# Reading a Nanobody Interface on a DUF4347 Domain

The target is a DUF4347 domain-containing protein from Actinomycetes, and the binder is a nanobody.

Target sequence: MSTPVPSLNVASPDCAEAFFAGRAARCVNLRHAGSLAELRTVLEGHLNTVGSPATLDLLGHSTREHHLLRLGDTPINMLDPTVARFFHALAEARLLPRLRITAVRLLGCETAVTEAGQRTLRMLARTLDLPVFGTLKPLLKSHSTADGFNPAFTHILVEASAFS

Starting nanobody sequence: QVQLQESGGGLVQAGSSLRLACAATGSIFIFNTMGWYRQAPGKQRGMVAIIGRQGSTYYADSVKGRFTISRDNAKNTVYLQMNSLKPEDTATYYCHAVYWSLSAGTEYLYDYWGQGTQVTVSS

Structure prediction before any mutation:
Amino acid sequence: MSTPVPSLNVASPDCAEAFFAGRAARCVNLRHAGSLAELRTVLEGHLNTVGSPATLDLLGHSTREHHLLRLGDTPINMLDPTVARFFHALAEARLLPRLRITAVRLLGCETAVTEAGQRTLRMLARTLDLPVFGTLKPLLKSHSTADGFNPAFTHILVEASAFS
Amino acid sequence: QVQLQESGGGLVQAGSSLRLACAATGSIFIFNTMGWYRQAPGKQRGMVAIIGRQGSTYYADSVKGRFTISRDNAKNTVYLQMNSLKPEDTATYYCHAVYWSLSAGTEYLYDYWGQGTQVTVSS
């Protein structure tokens, strides 16, 4: 039976109007994190909820040069040791599988386009032992619904495993 | 279609070992996460152990050091080696397998549970 894929949506505080205009405010799973520490707090808090999100969707602006997703002022760059240590710690705690999250999606503009973006997606997927996705296009309002990323547009997503 | 078939349960004495297996049949994909959950009468179903496609593992505190989860991706099968069994391990053990698919612009969640196998540990 095909059902909608539930998401846990975590948005950078500075991007909600650009991606989820009007609809992000009504998303029941929407949370905000302006740093990696805040992301961990959101995830740990979600362990006490009944729902089982299938994906973790991180929403933010991309950096200008390398199109890396930012949470607040922090680009998710796995060559940055502080960022890498964060995701290794998350993986050691197996926090995402304990939430029954089966995939992570970096929902910024063109997060799968640059070499740096593709490298960080591959490193995240290896570290987390989960599929990790980025985007091939700028994100538009039509790419969202009240429940998060619009599944009609999953063709703009690409899995890290596609980058050999 | 896809079915999860558990085996290896039974009645054993405390201190004994059992090995559970769960084969996924009818699947053309390798699950992202496979695992074992258990439910004793009057209790909620709880996670026992989970394992990712690349072999990353996580265990409930109550079984850490005694139970070992493993998987064989070529056989699409997950195992639970249960050593030093205790009466509190008595439960129905359920296999769980999850795969998120993105195919032809459509995403699907494949989330399957087995029917369960009984493990009873007598003192």
């Amino acid at each position: 039976m095909s059902t909608p894929v539930p998401s846990l949506n975590v948005a950078s505080p500075d991007c909600a109007e650009a991606f989820f205009a009007g609809r992000a405010a009504r998303c029941v799973n929407l949370r905000h994190a302006g740093s990696l520490a805040e992301l961990r707090t959101v995830l740990e808090g979600h362990l006490n909820t009944v729902g089982s999100p299938a994906t973790l969707d991180l929403l933010g602006h991309s950096t200008r040069e390398h199109h890396l997703l930012r949470l607040g002022d922090t680009p998710i760059n796995m060559l940055d040791p502080t960022v890498a240590r964060f995701f290794h710690a998350l993986a050691e705690a197996r926090l995402l599988p304990r939430l029954r999250i089966t995939a992570v999606r970096l929902l910024g503009c063109e997060t799968a386009v640059t070499e740096a973006g593709q490298r960080t997606l591959r490193m995240l997927a290896r570290t987390l032992d989960l599929p990790v996705f980025g985007t091939l296009k700028p994100l538009l309002k039509s790419h969202s619904t009240a429940d998060g990323f619009n599944p009609a547009f999953t063709h703009i997503l690409v899995e890290a495993s596609a980058f050999s | 279609q896809v079915q999860l078939q558990e085996s290896g349960g039974g009645l054993v004495q405390a201190g004994s070992s059992l090995r559970l297996a769960c084969a996924a049949t009818g699947s053309i994909f390798i699950f992202n996460t496979m695992g074992w959950y258990r439910q004793a009468p009057g209790k909620q179903r709880g996670m026992v152990a989970i394992i990712g496609r690349q072999g990353s593992t996580y265990y409930a505190d109550s079984v850490k050091g005694r139970f070992t989860i493993s998987r064989d991706n070529a056989k699409n099968t997950v195992y639970l080696q249960m050593n030093s069994l205790k009466p509190e391990d008595t439960a129905t053990y359920y296999c769980h397998a999850v795969y998120w698919s993105l195919s032809a612009g459509t995403e699907y969640l494949y989330d399957y549970w087995g029917q369960g196998t009984q493990v009873t540990v007598s003192s």

Nothing here was measured in a laboratory: the structures were computed, and each effect was called from how favorably a structure prediction model rated the interface. Residues are numbered sequentially along each chain, not by an antibody scheme.

## CDR2 beside R94 and D129

The opening candidate carried three replacements, G55H and S56E in CDR2 and Y108F in CDR3. It brought a large predicted loss, and the parent sequence stayed in place. In the parent, G55 made a backbone hydrogen bond to target D129, S56 bonded to D129 through both backbone and side chain while touching R94, and Y108 lay against target S2. The model found no reliable placement for the new side chains. Bringing a negative glutamate near the negative D129 may have hurt, but the three effects cannot be separated.

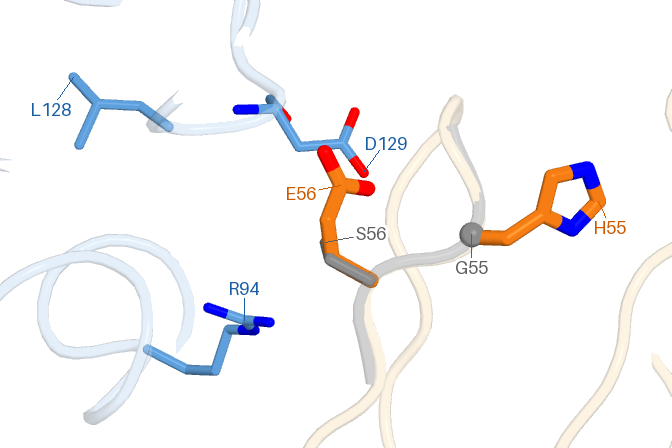
G55H and S56E laid onto the earlier design's pose, with old side chains in gray, new ones in orange and target residues R94, L128 and D129 in blue. Each close-up shows one of several predicted models, with close polar atoms joined by dashes; the discussion ignores those that don't recur across predictions.

Next came S56T alone. This was a predicted loss, so S56 was kept. Threonine retains serine's hydroxyl and adds only a methyl group, yet the model no longer placed the residue dependably against D129 and R94. Since polarity was preserved, the likelier inference is size: there may be little spare room here, which would also count against the larger glutamate.

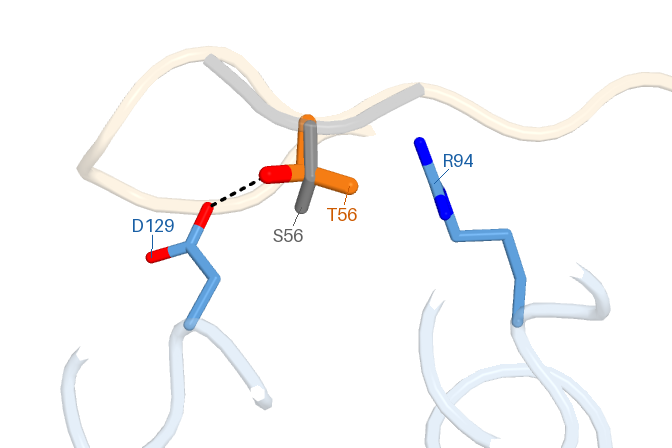
S56T, with target residues R94 and D129.

## CDR3 and CDR2 from T154 to A54

T106S, in CDR3, left the prediction essentially unchanged, and the parent sequence was retained. T106 had only light contact with target T154. S106 kept that and added an equally light touch on S2. Both side chains are small and carry a hydroxyl, which probably explains why the exchange mattered so little.

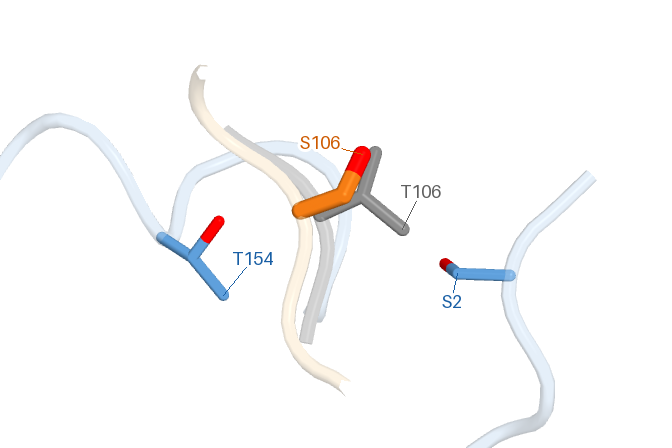
T106S, with target residues S2 and T154.

Another candidate combined I50W and T57D in CDR2 with Y108T in CDR3. The result was a large predicted loss, and none of the three was carried forward. I50 had rested on target P97, T57 had lightly met R94, and Y108 had covered S2. None of the new residues was placed with confidence. Tryptophan is much bulkier than isoleucine and may not fit beside P97, but the candidate does not show which replacement did the damage.

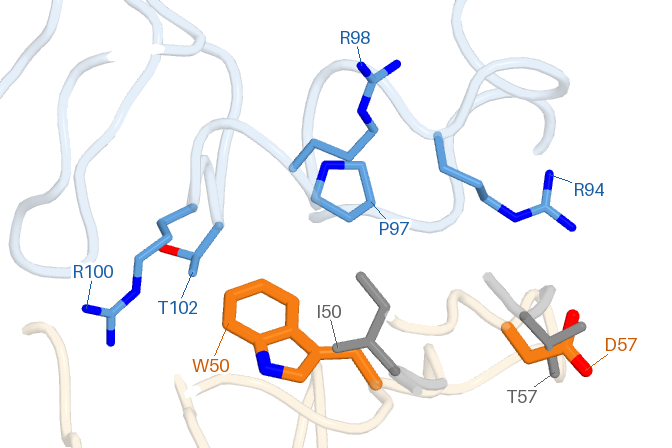
I50W and T57D, with target residues R94, P97, R98, R100 and T102.

L102Y, T106G and Y108N were then tried together in CDR3. Again the predicted loss was large, and the parent sequence stood. L102 had been in nonpolar contact with target F133 and L157 and had also touched T154; T106 and Y108 had their contacts with T154 and S2. The model offered no dependable position for any of the three new residues. Tyrosine's larger, more polar side chain may suit the L102 site poorly, though its share of the loss is unknown.

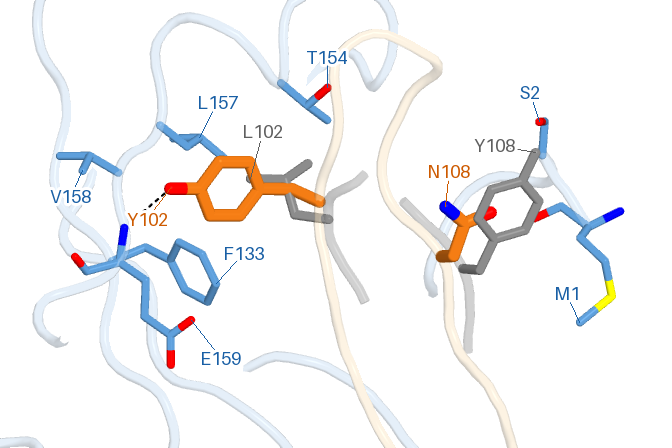
L102Y and Y108N, with target residues M1, S2, F133, T154, L157, V158 and E159.

L109I changed one CDR3 residue and produced a large predicted loss, leaving L109 in the parent sequence. L109 had sat against target A54; I109 had no trustworthy placement. Leucine and isoleucine are equally greasy and equal in size, differing only in where the side chain branches. Shape, rather than hydrophobicity, is therefore the plausible issue.

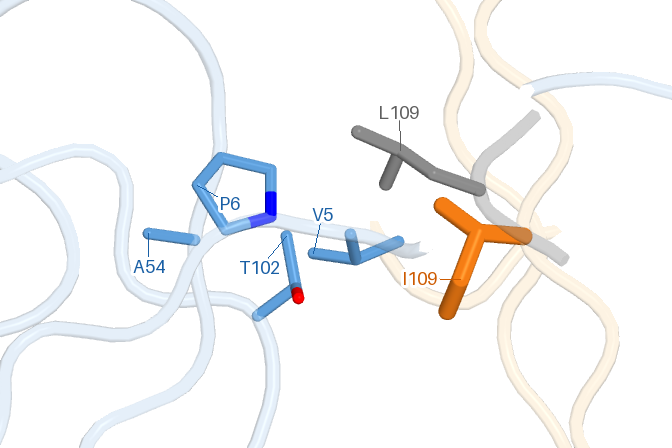
L109I, with target residues V5, P6, A54 and T102.

## The charged face: R94, R98 and D129

This candidate joined Q54R and Y58D in CDR2 to W100Y in CDR3. It was a predicted gain, and all three replacements entered the parent sequence. At position 54, the backbone hydrogen bond to target D129 survived, while glutamine's side-chain hydrogen bond was lost. D58 exchanged tyrosine's hydrogen bond to R98 for a salt bridge. Y100 kept W100's contacts with V5, T55, A103 and F133 and added a hydrogen bond to R105. S56 lost its contact with R94. Better charge pairing at D58 and added polarity at Y100 may both have helped, but the gain belongs to the set.

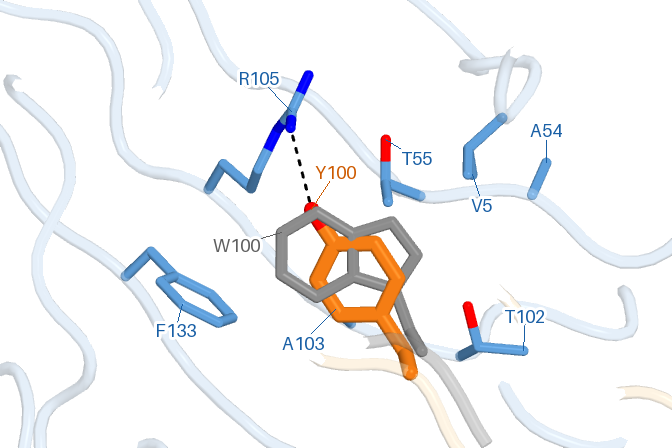
W100Y, with target residues V5, A54, T55, T102, A103, R105 and F133.

N32Y, in CDR1, was a predicted loss against this new parent, which was kept. N32 had rested on target P131, whereas Y32 made no steady contact. S56 also lost its contacts with D129, even as R53 and R54 formed salt bridges with that residue and L109 reached A54. Tyrosine's extra bulk may have disturbed the fit near P131. The new salt bridges evidently did not compensate in the prediction.

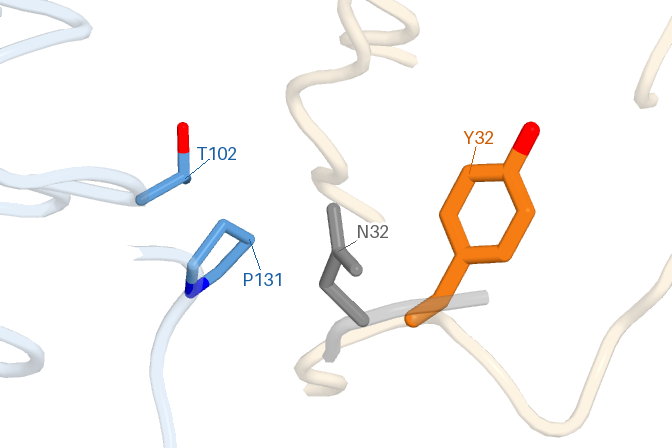
N32Y, with target residues T102 and P131.

G52S, S56E and D58H came together in CDR2. They gave a large predicted loss, and the parent sequence was unchanged. S52 gained a hydrogen bond to target D129, but E56 gave up serine's contacts with D129 and lay against R94 instead. H58 replaced the salt bridge to R98 with a hydrogen bond. R54 gained a salt bridge to D129, I50 and V98 gained contacts with R98 and P53, and T57 lost its backbone hydrogen bond to R94. Losing aspartate's negative charge beside R98 is one plausible cost, but the blame cannot be divided.

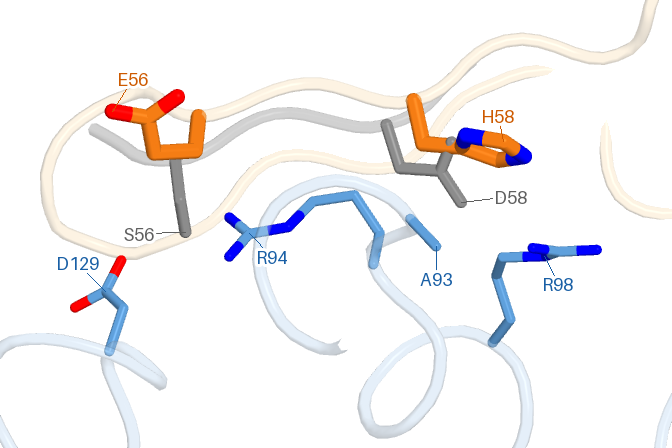
S56E and D58H, with target residues A93, R94, R98 and D129.

Three more CDR2 replacements followed as a group: I50V, R54T and Y59I. This too was a large predicted loss, so I50, R54 and Y59 remained. V50 lost the contact with target P97, and I59 lost the backbone hydrogen bond to R98 that Y59 had made. T54 still held D129 through its backbone and added a side-chain hydrogen bond, so that local exchange does not explain the result. Valine's smaller side chain may fall short of P97, though its separate effect is untested.

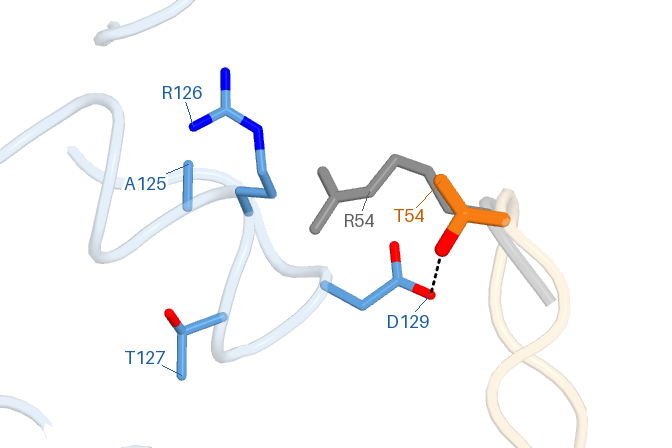
R54T, with target residues A125, R126, T127 and D129.

## Around P53, R98 and R100

L109V shortened the CDR3 leucine. The predicted loss was large, and L109 stayed. In the current parent, L109 lay against target V5 and P53; V109 had no reliable placement. Valine remains nonpolar but is smaller and differently shaped, so hydrophobic character alone seems not to satisfy this site, in keeping with the isoleucine result.

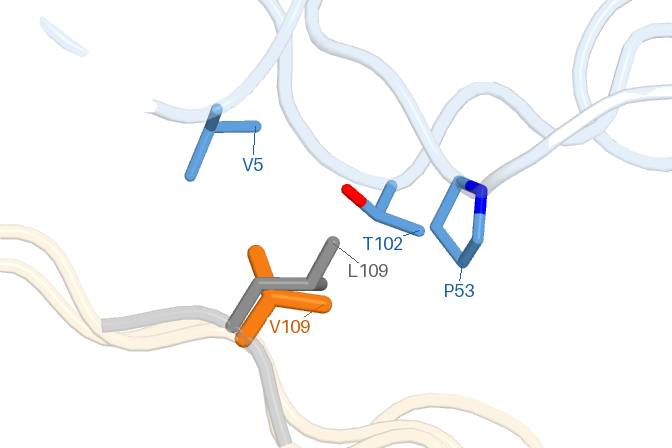
L109V, with target residues V5, P53 and T102.

R53H and T57M in CDR2 were combined with L109Y in CDR3. The candidate was a predicted loss, and the parent sequence was retained. H53 kept only light contact with target D129, and M57 preserved T57's backbone hydrogen bond to R94. Y109 spread over T3, V5, P6 and A54, giving up P53, while H96 met R100. The contacts do not explain why this broader coverage fared worse, and no single replacement can be blamed.

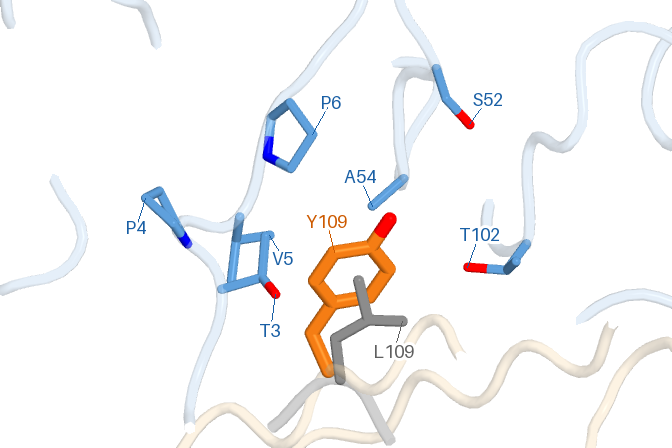
L109Y, with target residues T3, P4, V5, P6, S52, A54 and T102.

D58R reversed the charge at one CDR2 position. It gave a predicted loss, and D58 was kept. R58 still touched target R94 and R98, and S56 regained contact with R94, but the salt bridge to R98 was replaced by two positive charges close together. Repulsion there is the natural inference: similar surface contact did not make up for the wrong charge.

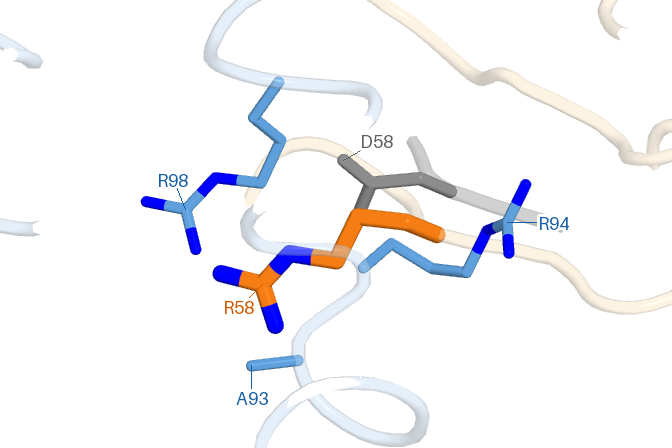
D58R, with target residues A93, R94 and R98.

D111F, in CDR3, caused a large predicted loss, and D111 remained in the parent sequence. D111 had made only slight contact with target P53 and R100; F111 made no steady contact at all. Losing a negative charge near R100 may matter, but such slight contacts do not readily account for so large an effect.

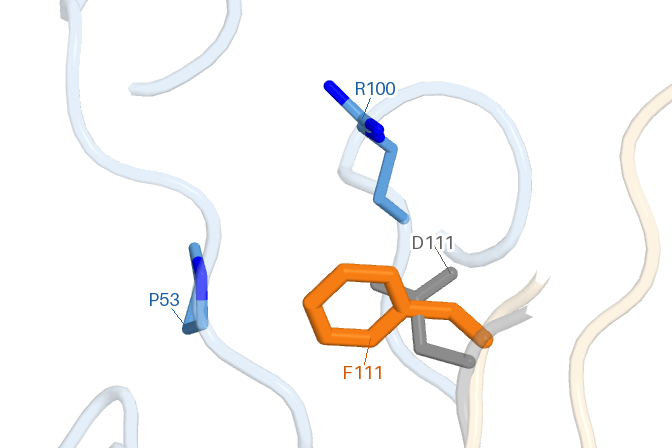
D111F, with target residues P53 and R100.

## CDR3 along T154 and F133

A104P altered a CDR3 residue that had no steady contact with the target. It was a predicted gain, and P104 joined the parent sequence. P104 lightly met target T154 and H155. Nearby, the backbone of S103 formed a hydrogen bond to T154, and that of T106 formed hydrogen bonds to P151 and T154. E107 lost its contact with T154. The added polar contacts along the loop plausibly outweighed that loss.

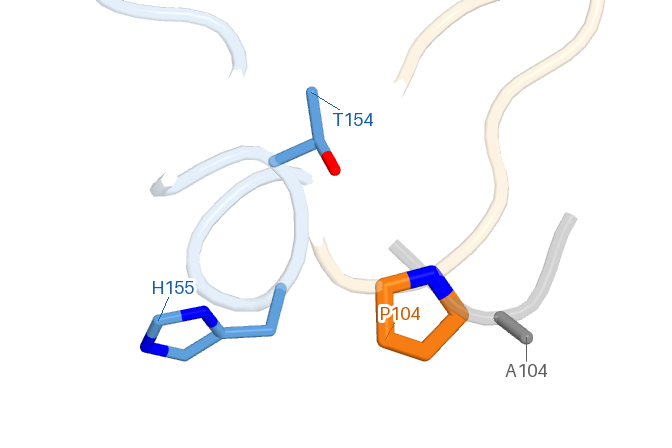
A104P, with target residues T154 and H155.

G105Q, at the neighboring position, was a predicted loss, so G105 was retained. The backbone hydrogen bond from G105 to target T154 disappeared, and Q105 only lightly met P151, A152 and T154. P104 gained backbone hydrogen bonds to T154 and H155, without rescuing the prediction. Glycine has no side chain to accommodate; glutamine's bulk may have upset the close approach to T154.

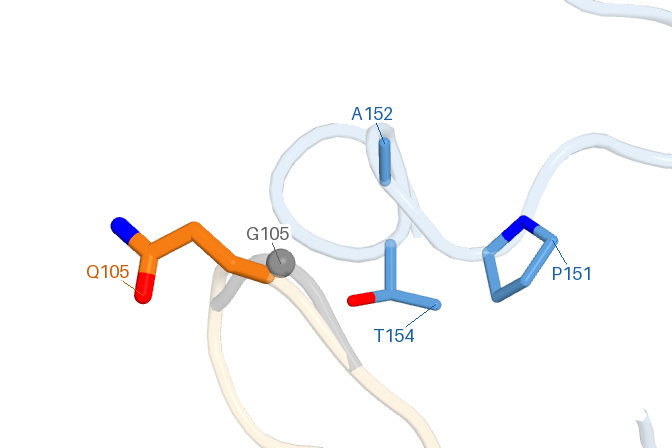
G105Q, with target residues P151, A152 and T154.

L102V trimmed a nonpolar CDR3 side chain. This was a predicted gain, and V102 was carried forward. V102 kept the contacts with target F133 and T154 but lost the one with L157. The contact changes alone do not explain the improvement. A smaller nonpolar residue may simply fit better here, an inference compatible with the poor showing of the candidate containing the larger L102Y.

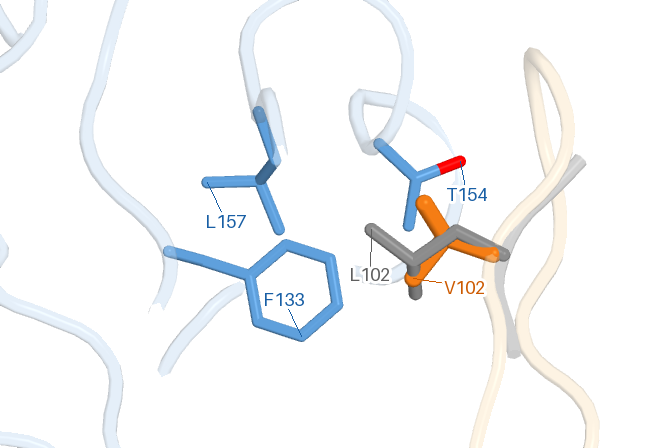
L102V, with target residues F133, T154 and L157.

R54G in CDR2 was joined by Y100A and P104R in CDR3. The predicted loss was large, and the parent sequence held. By now, R54's side chain formed a salt bridge with target D129 and a hydrogen bond to the backbone of A125, despite lying close to the positive R126. Y100 covered V5, T55, A103 and F133 and bonded to R105, while P104 lightly met T154 and H155. The new residues had no reliable placement. Removing the side chains of R54 and Y100 would forfeit both charge and aromatic surface, but the separate costs remain unknown.

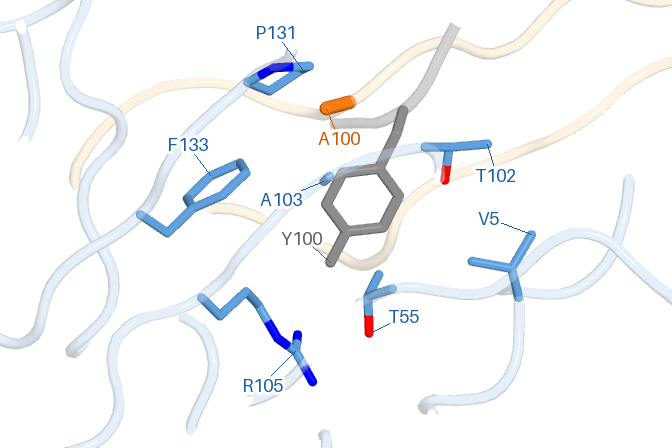
Y100A, with target residues V5, T55, T102, A103, R105, P131 and F133.

## The final interface

The best design was therefore the parent sequence carrying Q54R, Y58D, W100Y, A104P and L102V, a large predicted gain over the start.

Final nanobody sequence: QVQLQESGGGLVQAGSSLRLACAATGSIFIFNTMGWYRQAPGKQRGMVAIIGRRGSTDYADSVKGRFTISRDNAKNTVYLQMNSLKPEDTATYYCHAVYYSVSPGTEYLYDYWGQGTQVTVSS

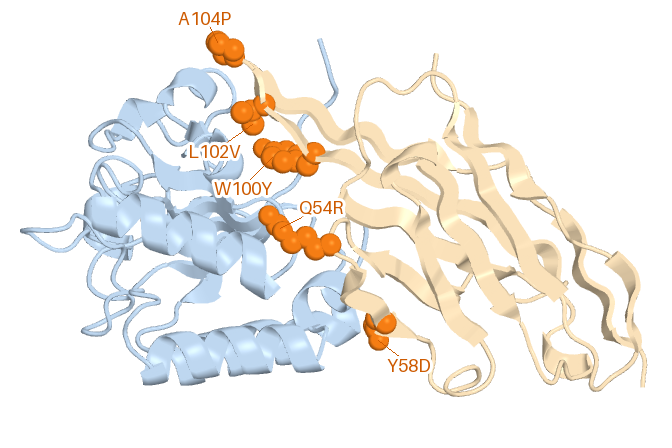
The whole final complex, with the target in pale blue, the binder in pale orange and the side chains that differ from the start as orange spheres.

## What this target wants from a binder

The predictions favor a binder that matches charge on one side and fits a compact, mostly nonpolar surface on the other. Near target R94 and R98, position 58 calls for a negative side chain: D58 pairs with R98, and arginine there was predicted to be worse. Near D129, the small, polar S56 is favored over threonine. Glutamate at 56 appeared only in losing combinations. R54 suits D129 by charge, but it arrived with two other replacements, so its own value is unproven.

In CDR3, Y100 offers an aromatic surface to V5, T55, A103 and F133 and a polar contact to R105, though its advantage over tryptophan was never isolated. Position 102 favors a compact nonpolar residue, with valine predicted to be better than leucine. P104 and G105 support the stretch facing T154, where a bulky residue at 105 is best avoided. L109 should stay leucine: isoleucine and valine each brought large predicted losses, and tyrosine fared worse in combination.

N32 beside P131 and D111 near R100 are also best left alone, although the reason at 111 is unclear. I50 is a sensible nonpolar partner for P97, but its replacements were tested only in groups. Position 106 tolerates serine, at least in the starting design. Above all, more contacts did not reliably mean a better prediction; matched charge and suitable size were the safer guides.